Client: The target is the phospholipid-binding protein MlaC from Oceanospirillaceae: MLGRFIFLATLLMGTLSPAQANWDSASQIMETATADMLALVNDERLRQPENVDELMGEIDKLVGESVDFEYIAKSIMGKYYRRASDKEVADFAVVVKSTLLRTYAKAVVGFNFKEFEIIPPVEQSPDPDKQIVNVNVSAEDGTVYSLLYYMVYKDDRWLLVNVVVDGINLRITFRNQFAGLMEQHGKIAKVIEQWSEAMSDKVSGA

The starting design is a 71-residue minibinder: MKQDFEAMGYTPLQAALLEILEDFYEELGLEGEFDPEEAYFLDAYLYEHGFEPGSEADDELEDAFQRAYRR

Computed backbone of the complex, before any changes:
């Protein structure tokens, strides 16, 4: 009699909350991406000045499928997004990608990061499809920096849509830059053109 | 003249990023318009009120930011 009631009732404890399960999948994406990024920025050969283009290419490969640059471009356009054509959004997304890659590479290459820790949330996200993944990154000198990755579940996957670097919100800063240029030019296409030229060494001034 | 962000109390990583952003303001023709304090706040507000681009909440966020930060 005693050996018969064996395995039936043991399963299926609905212990996962929808918000916790969704955060777990977003954090797994960021754990992998963060580990890969630390390997890139700590690579002694790739950090050399003569290899900067190769480093940017490796970062591009790392982030190109995990970041929604069109979403970010719309966010940076802010209230002006409603006046933008599809072409203007697509054109600006290309420029935004270059801007973010350059800003990130410049900011982190001067630091030797040792390790990171993903910090579990204290409270659940009010929207399960929107998660913030908090990552603490330790520098070689023991200093800990906080990174907040804003992620949206879209088209059956998690995509990065904002980063807060040690309290500095790049979405807000670039949005202010876009608005400032709109005050000067009044035309979205001109703002995109000027932004693109600022990102290029090929703009002749020689 | 350029701001010295470490002397203002920012961490080394913050200062490096803020210097890059200040330089980019200059490259864009917005010299003198960069305020590092604007880079800091509204993070919790964005999270609590959504950040879908082009939404009414997103438009209201911009207005709320401008009202909170104008002095």
């Amino acid at each position: 009699m005693l050996g018969r009631f064996i395995f039936l009732a043991t399963l299926l404890m609905g212990t996962l909350s929808p918000a916790q399960a969704n955060w777990d999948s977003a954090s797994q994406i960021m754990e992998t991406a963060t580990a890969d990024m630390l390997a890139l920025v700590n690579d002694e050969r790739l950090r050399q000045p003569e290899n900067v283009d190769e480093l940017m290419g490796e970062i591009d490969k790392l982030v190109g499928e995990s970041v929604d640059f069109e979403y970010i471009a719309k966010s940076i356009m802010g209230k002006y997004y409603r006046r933008a054509s599809d072409k203007e959004v697509a054109d600006f997304a290309v420029v935004v990608k270059s801007t973010l890659l350059r800003t990130y590479a410049k900011a982190v290459v001067g630091f030797n990061f040792k390790e990171f820790e993903i910090i579990p949330p204290v409270e659940q996200s009010p929207d399960p499809d929107k998660q913030i993944v908090n990552v603490n990154v330790s520098a070689e000198d023991g200093t800990v920096y906080s990174l907040l990755y804003y992620m949206v579940y879209k088209d059956d996957r998690w995509l990065l849509v904002n980063v807060v670097v040690d309290g500095i919100n790049l979405r807000i800063t670039f949005r202010n830059q876009f608005a400032g240029l709109m005050e000067q030019h009044g035309k979205i296409a001109k703002v995109i053109e000027q932004w693109s030229e600022a990102m290029s060494d090929k703009v002749s001034g020689a | 003249m350029k701001q010295d962000f470490e002397a203002m109390g920012y961490t080394p990583l913050q200062a490096a990023l803020l210097e890059i952003l200040e330089d980019f303001y200059e490259e864009l023709g917005l010299e003198g318009e960069f305020d590092p304090e604007e880079a800091y706040f509204l993070d919790a507000y964005l999270y609590e009120h959504g950040f879908e681009p082009g939404s009414e909440a997103d438009d209201e966020l911009e207005d709320a930011f401008q009202r909170a930060y104008r002095r």

How does it sit?

Consultant: Its first helix lies along a largely hydrophobic surface that includes target F111, V165, I168, L170 and F174. Its middle section passes target N169 and Y150, and its acidic fourth helix faces target R171 and R175. The structures and binding outcomes here are all predictions, with no measurements behind them. Each step is compared with the reference, the best design so far.

Client: Binder L18, in the first helix, rests against target I168. What's the likely effect of L18P?

Consultant: Likely a large loss in binding. No reliable bound arrangement emerges. Proline lacks the backbone hydrogen a helix needs, so it probably distorts this one.

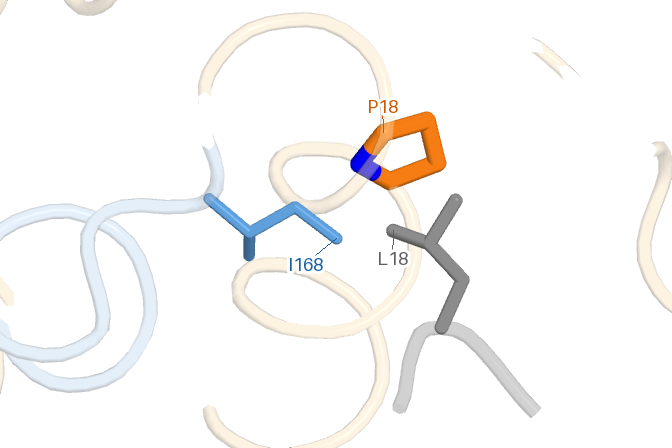
L18P beside target I168, with the old side chain gray, the new one orange and the target blue. Only one of the repeated predictions is pictured each time, with dashes for its possible hydrogen bonds; the description keeps to bonds found in a majority of the models.

Client: In that helix, L13 touches target F111, Y145 and V165, while I20 touches target T103, K106 and A107. Does L13Y/I20Y outperform the reference?

Consultant: No, it is predicted to underperform, and its placement becomes uncertain. Tyrosine may be too bulky or polar at either site, but the two effects cannot be separated.

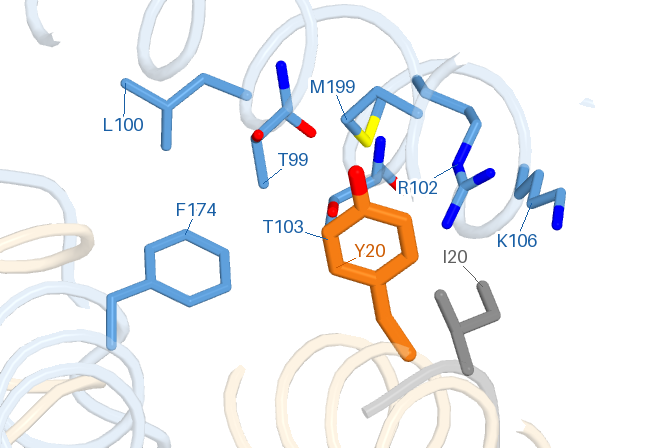
I20Y overlaid on the reference pose, near target T103, K106 and F174.

Client: Y47, in the third helix, hydrogen-bonds to target S125 and touches P126 and I132. Tighter or looser binding after Y47V?

Consultant: Neither, really, in the prediction. Valine makes no lasting contact, which suggests that the tyrosine's interactions add little overall. The reference stays.

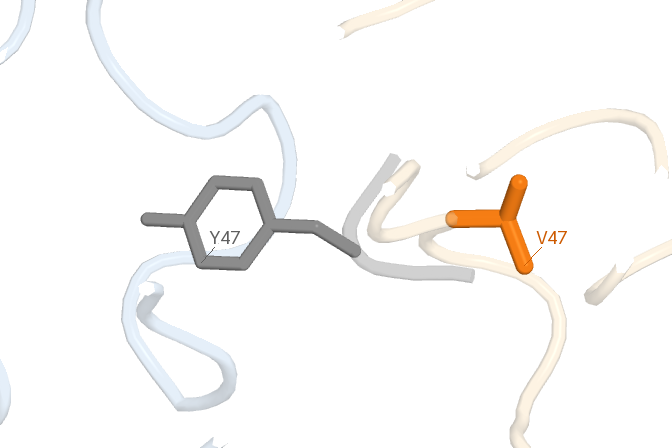
Y47V, with no target residue close enough to be drawn.

Client: L17, in the first helix, sits against target V165, I168 and L170. What's the likely effect of L17Y?

Consultant: Likely a large loss, with no dependable docking geometry. That aliphatic patch probably suits leucine and cannot accommodate a hydroxyl-bearing ring.

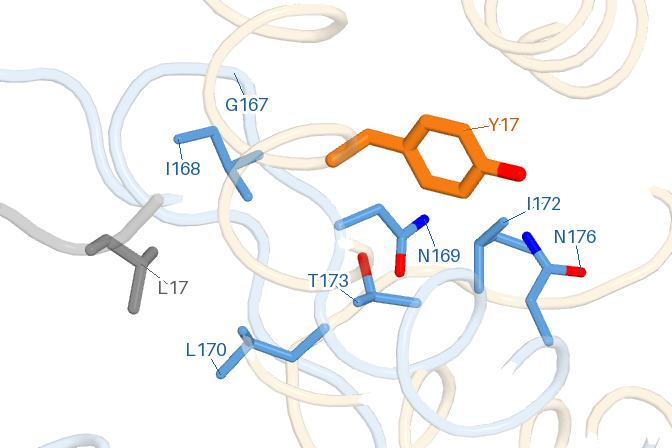
L17Y overlaid on the reference pose, near target I168, L170 and T173.

Client: Further along, F24 contacts target T99, F174, Q177, W195 and M199. Does F24L outperform the reference?

Consultant: Yes, it is predicted to bind better, and it becomes the reference. Leucine touches only target F174, while binder E31 gains contact with target Q184. The smaller side chain may let the helix settle more comfortably, though the contacts alone don't explain the gain.

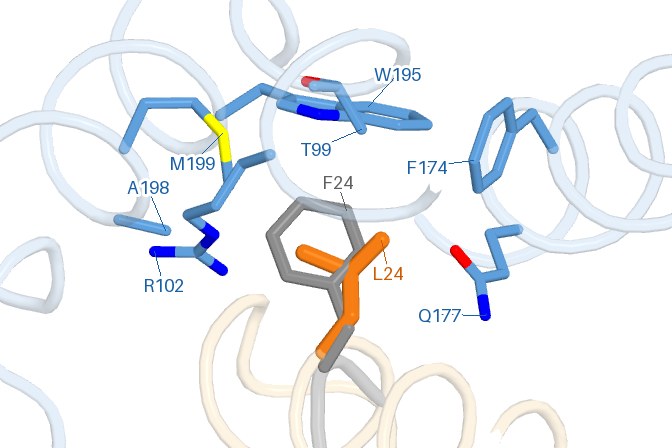
F24L among target T99, F174, Q177, W195 and M199.

Client: Loop residue E31 touches target Q184 and hydrogen-bonds to it through the backbone. Binder Y47 now lies against target S125 and I132. Tighter or looser after E31Y/Y47F?

Consultant: Tighter, by prediction, and both replacements carry forward. Y31 keeps the same contacts, whereas F47 nestles among target K130, I132, Y150, V152 and V161. Without its hydroxyl, the ring may enter a hydrophobic patch that valine is too short to reach. Neither replacement is tested alone, so the credit stays open.

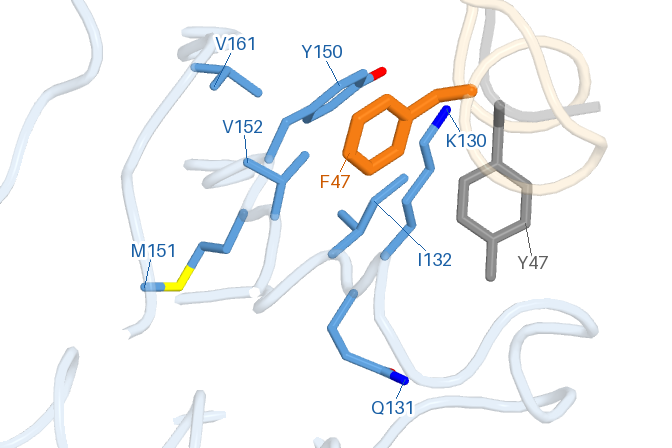
Y47F beside target K130, I132, Y150, V152 and V161.

Client: T11, in the loop before the first helix, hydrogen-bonds to target D166. What's the likely effect of T11M?

Consultant: Likely no real change. Methionine trades that bond for contact with target T143 and Y145, perhaps an even exchange. The reference keeps threonine.

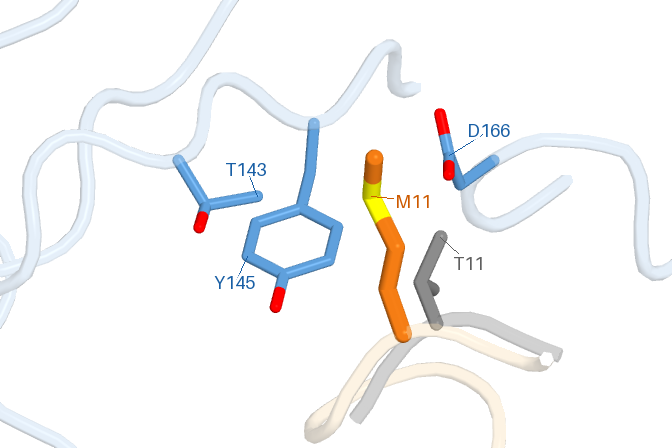
T11M with target T143, Y145 and D166.

Client: Binder L13 still meets target F111, Y145 and V165, and loop residue L30 lies on target Q177, G180 and L181. Does L13W/L30S outperform the reference?

Consultant: No, it is predicted to fall far short, and no trustworthy pose emerges. Tryptophan may crowd one end of the first helix while serine removes hydrophobic contact beyond the other. Either could be responsible.

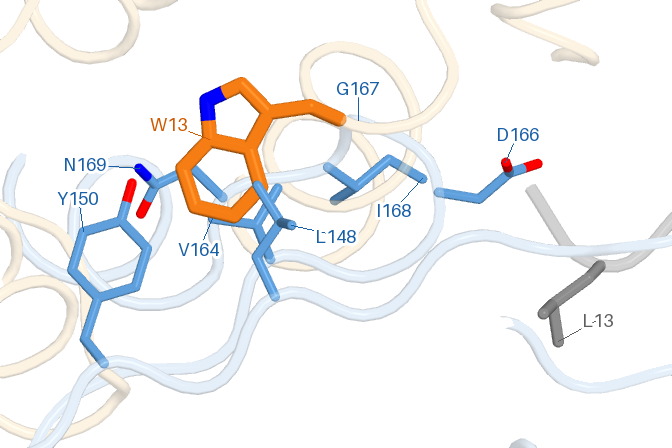
L13W overlaid on the reference pose, near target L148, Y150 and D166.

Client: Suppose only L30 changes, on that same patch. Tighter or looser after L30Y?

Consultant: Looser, as modelled. Tyrosine keeps target Q177 and G180 but loses L181. Its flat ring probably fits this helical surface less well than branched leucine does.

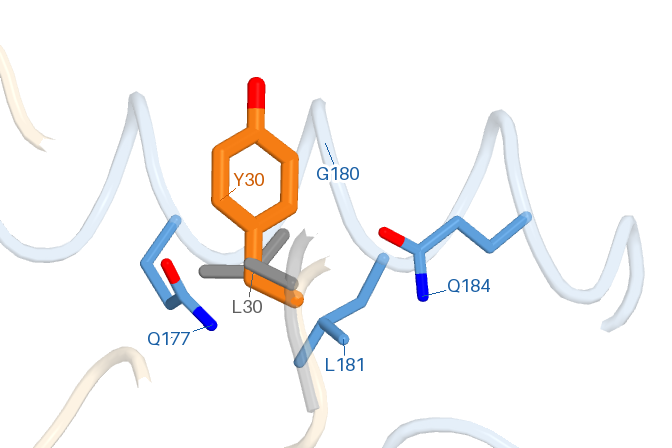
L30Y beside target Q177, G180, L181 and Q184.

Client: And what's the likely effect of shrinking that leucine with L30A?

Consultant: Likely a loss in binding. Alanine only grazes target L181 and Q184. With both a larger and a smaller residue falling short, leucine seems well matched in size and shape, and it stays.

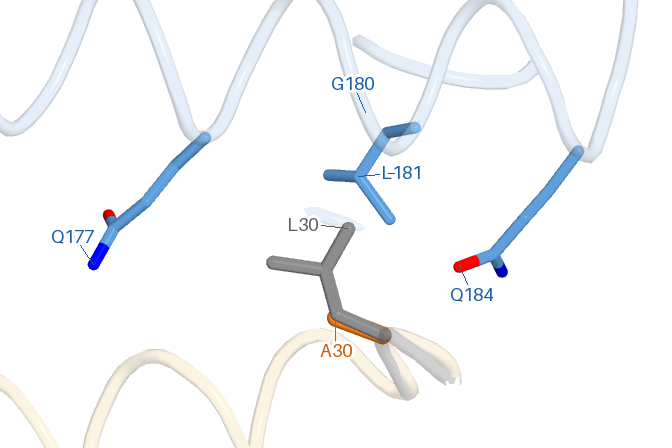
L30A beside target Q177, G180, L181 and Q184.

Client: Back in the first helix, I20 touches target T103, K106 and A107. Does I20S outperform the reference?

Consultant: No, they are predicted to perform alike, so isoleucine stays. Serine keeps only T103, but binder A16 and L17 pick up target A107, and binder D23 forms a salt bridge with target K106. Those neighbours may compensate.

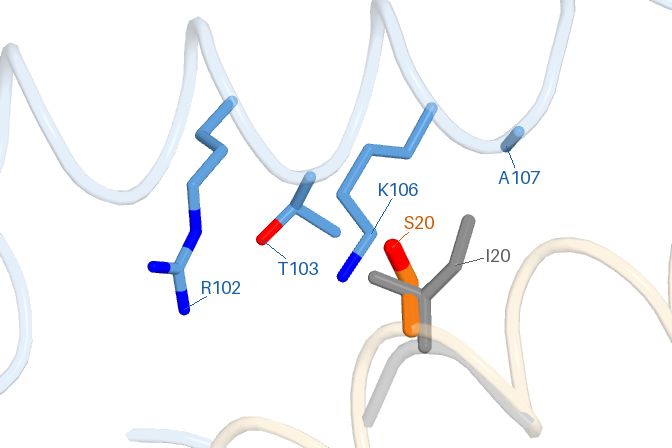
I20S with target R102, T103, K106 and A107.

Client: Y40, in the second helix, rests on target G167 and I168. Tighter or looser after Y40F?

Consultant: Much tighter in the prediction, making this the reference. Phenylalanine touches the same residues. Elsewhere, binder D43 gains target I172 and binder F51 gains target Y71 and S75, while some contacts with target R82 disappear. The hydroxyl may be costly to bury against this loop, but the local contacts don't explain so large an effect.

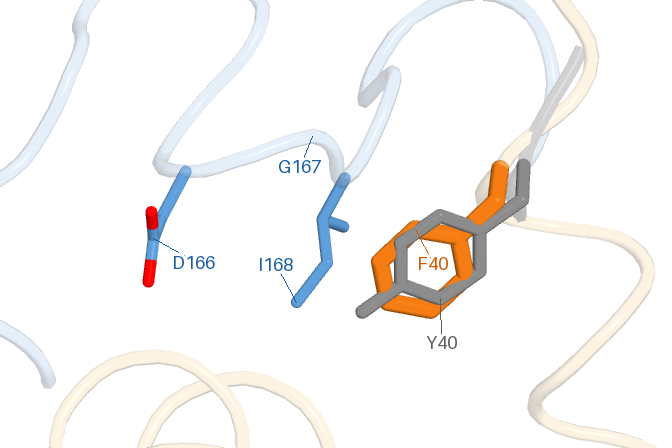
Y40F beside target D166, G167 and I168.

Client: L28, ending the first helix, touches target Q177, L181 and W195, and its backbone bonds to Q194. Binder F40 lies on target G167 and I168. What's the likely effect of L28S/F40Y?

Consultant: Likely a large loss. Serine hydrogen-bonds to Q177 and keeps L181 but loses W195, while tyrosine shifts to target L148. Undoing the previous step could account for much of this, so the cost of serine itself is unclear.

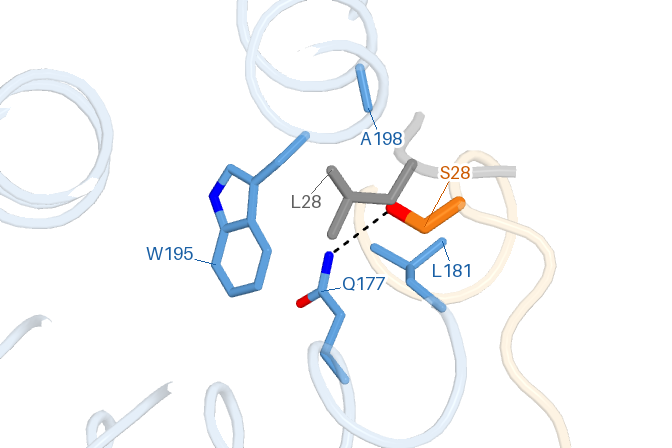
L28S among target Q177, L181, W195 and A198.

Client: In the fourth helix, D58 forms a salt bridge with target R175, and D59 with target R82. Does D58P/D59S outperform the reference?

Consultant: No, its computed binding is far weaker. Neither new residue holds on to the target, and binder F51 loses contacts too. Lost charge pairing and a proline-distorted helix are both plausible causes.

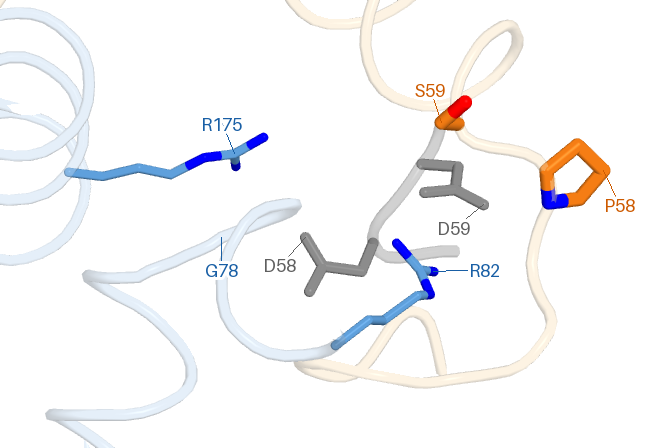
D58P/D59S with target G78, R82 and R175.

Client: Binder L18 touches target I168. Loop residue D43 hydrogen-bonds to target Y150 and N169, touches I172 and pairs with R171. Tighter or looser after L18Y/D43L?

Consultant: Much looser, as predicted. Y18 still reaches I168, but L43 has no stable partner, and binder F41 loses its backbone bond to target N169. Losing the aspartate's polar network is a plausible cause, though the tyrosine may contribute.

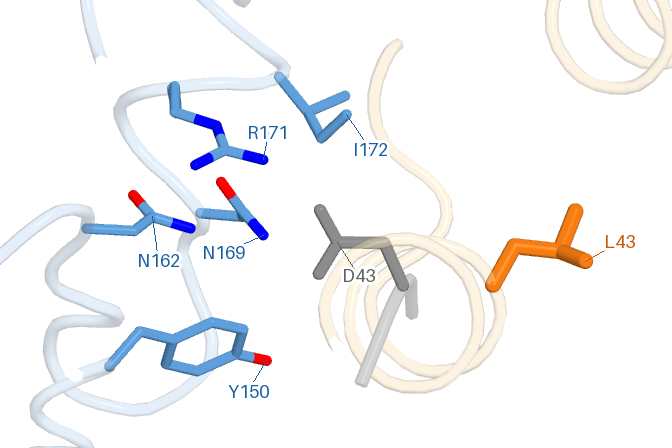
D43L near target Y150, N169, R171 and I172.

Client: Which design ranks highest overall?

Consultant: The one carrying F24L/E31Y/Y40F/Y47F, which has a confidently modelled interface and is predicted to bind far better than the start: MKQDFEAMGYTPLQAALLEILEDLYEELGLYGEFDPEEAFFLDAYLFEHGFEPGSEADDELEDAFQRAYRR

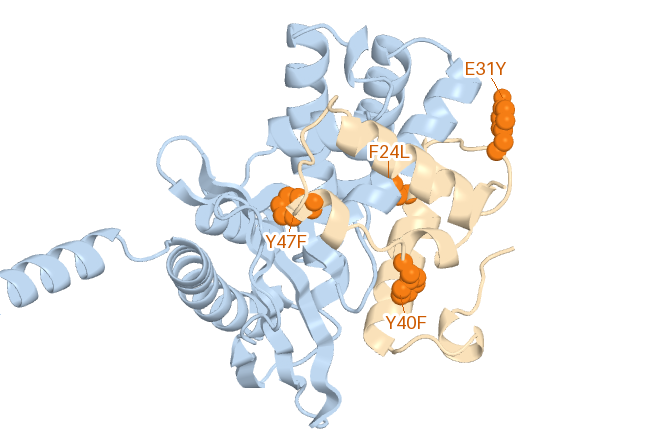
The whole final complex, with the target pale blue, the binder pale orange and the side chains that differ from the start as orange spheres.

Client: So what does this target want from a binder?

Consultant: The predictions favor an unbroken first helix that lays leucines 13, 17, 18, 21, 24 and 28 along the target's hydrophobic surface, followed by L30 against target L181. They favor phenylalanine over tyrosine at binder position 40, beside target G167 and I168. Phenylalanine also appears to suit position 47, against the target's strands, although that evidence comes paired with E31Y.

Around these hydrophobic contacts, the favored designs keep acidic side chains: binder D43 for target Y150, N169 and R171, and binder D58 and D59 for target R175 and R82. Support for these, as for L13 and L28, comes from combined replacements, and L21 is never varied. Binder positions 11 and 20 look more forgiving, accepting methionine and serine respectively.

The predictions argue against proline in the contacting helices, tyrosine at 17, and either tyrosine or alanine at 30. More tentatively, they also discourage large aromatics at 13 and removing the aspartates that face the target's arginines.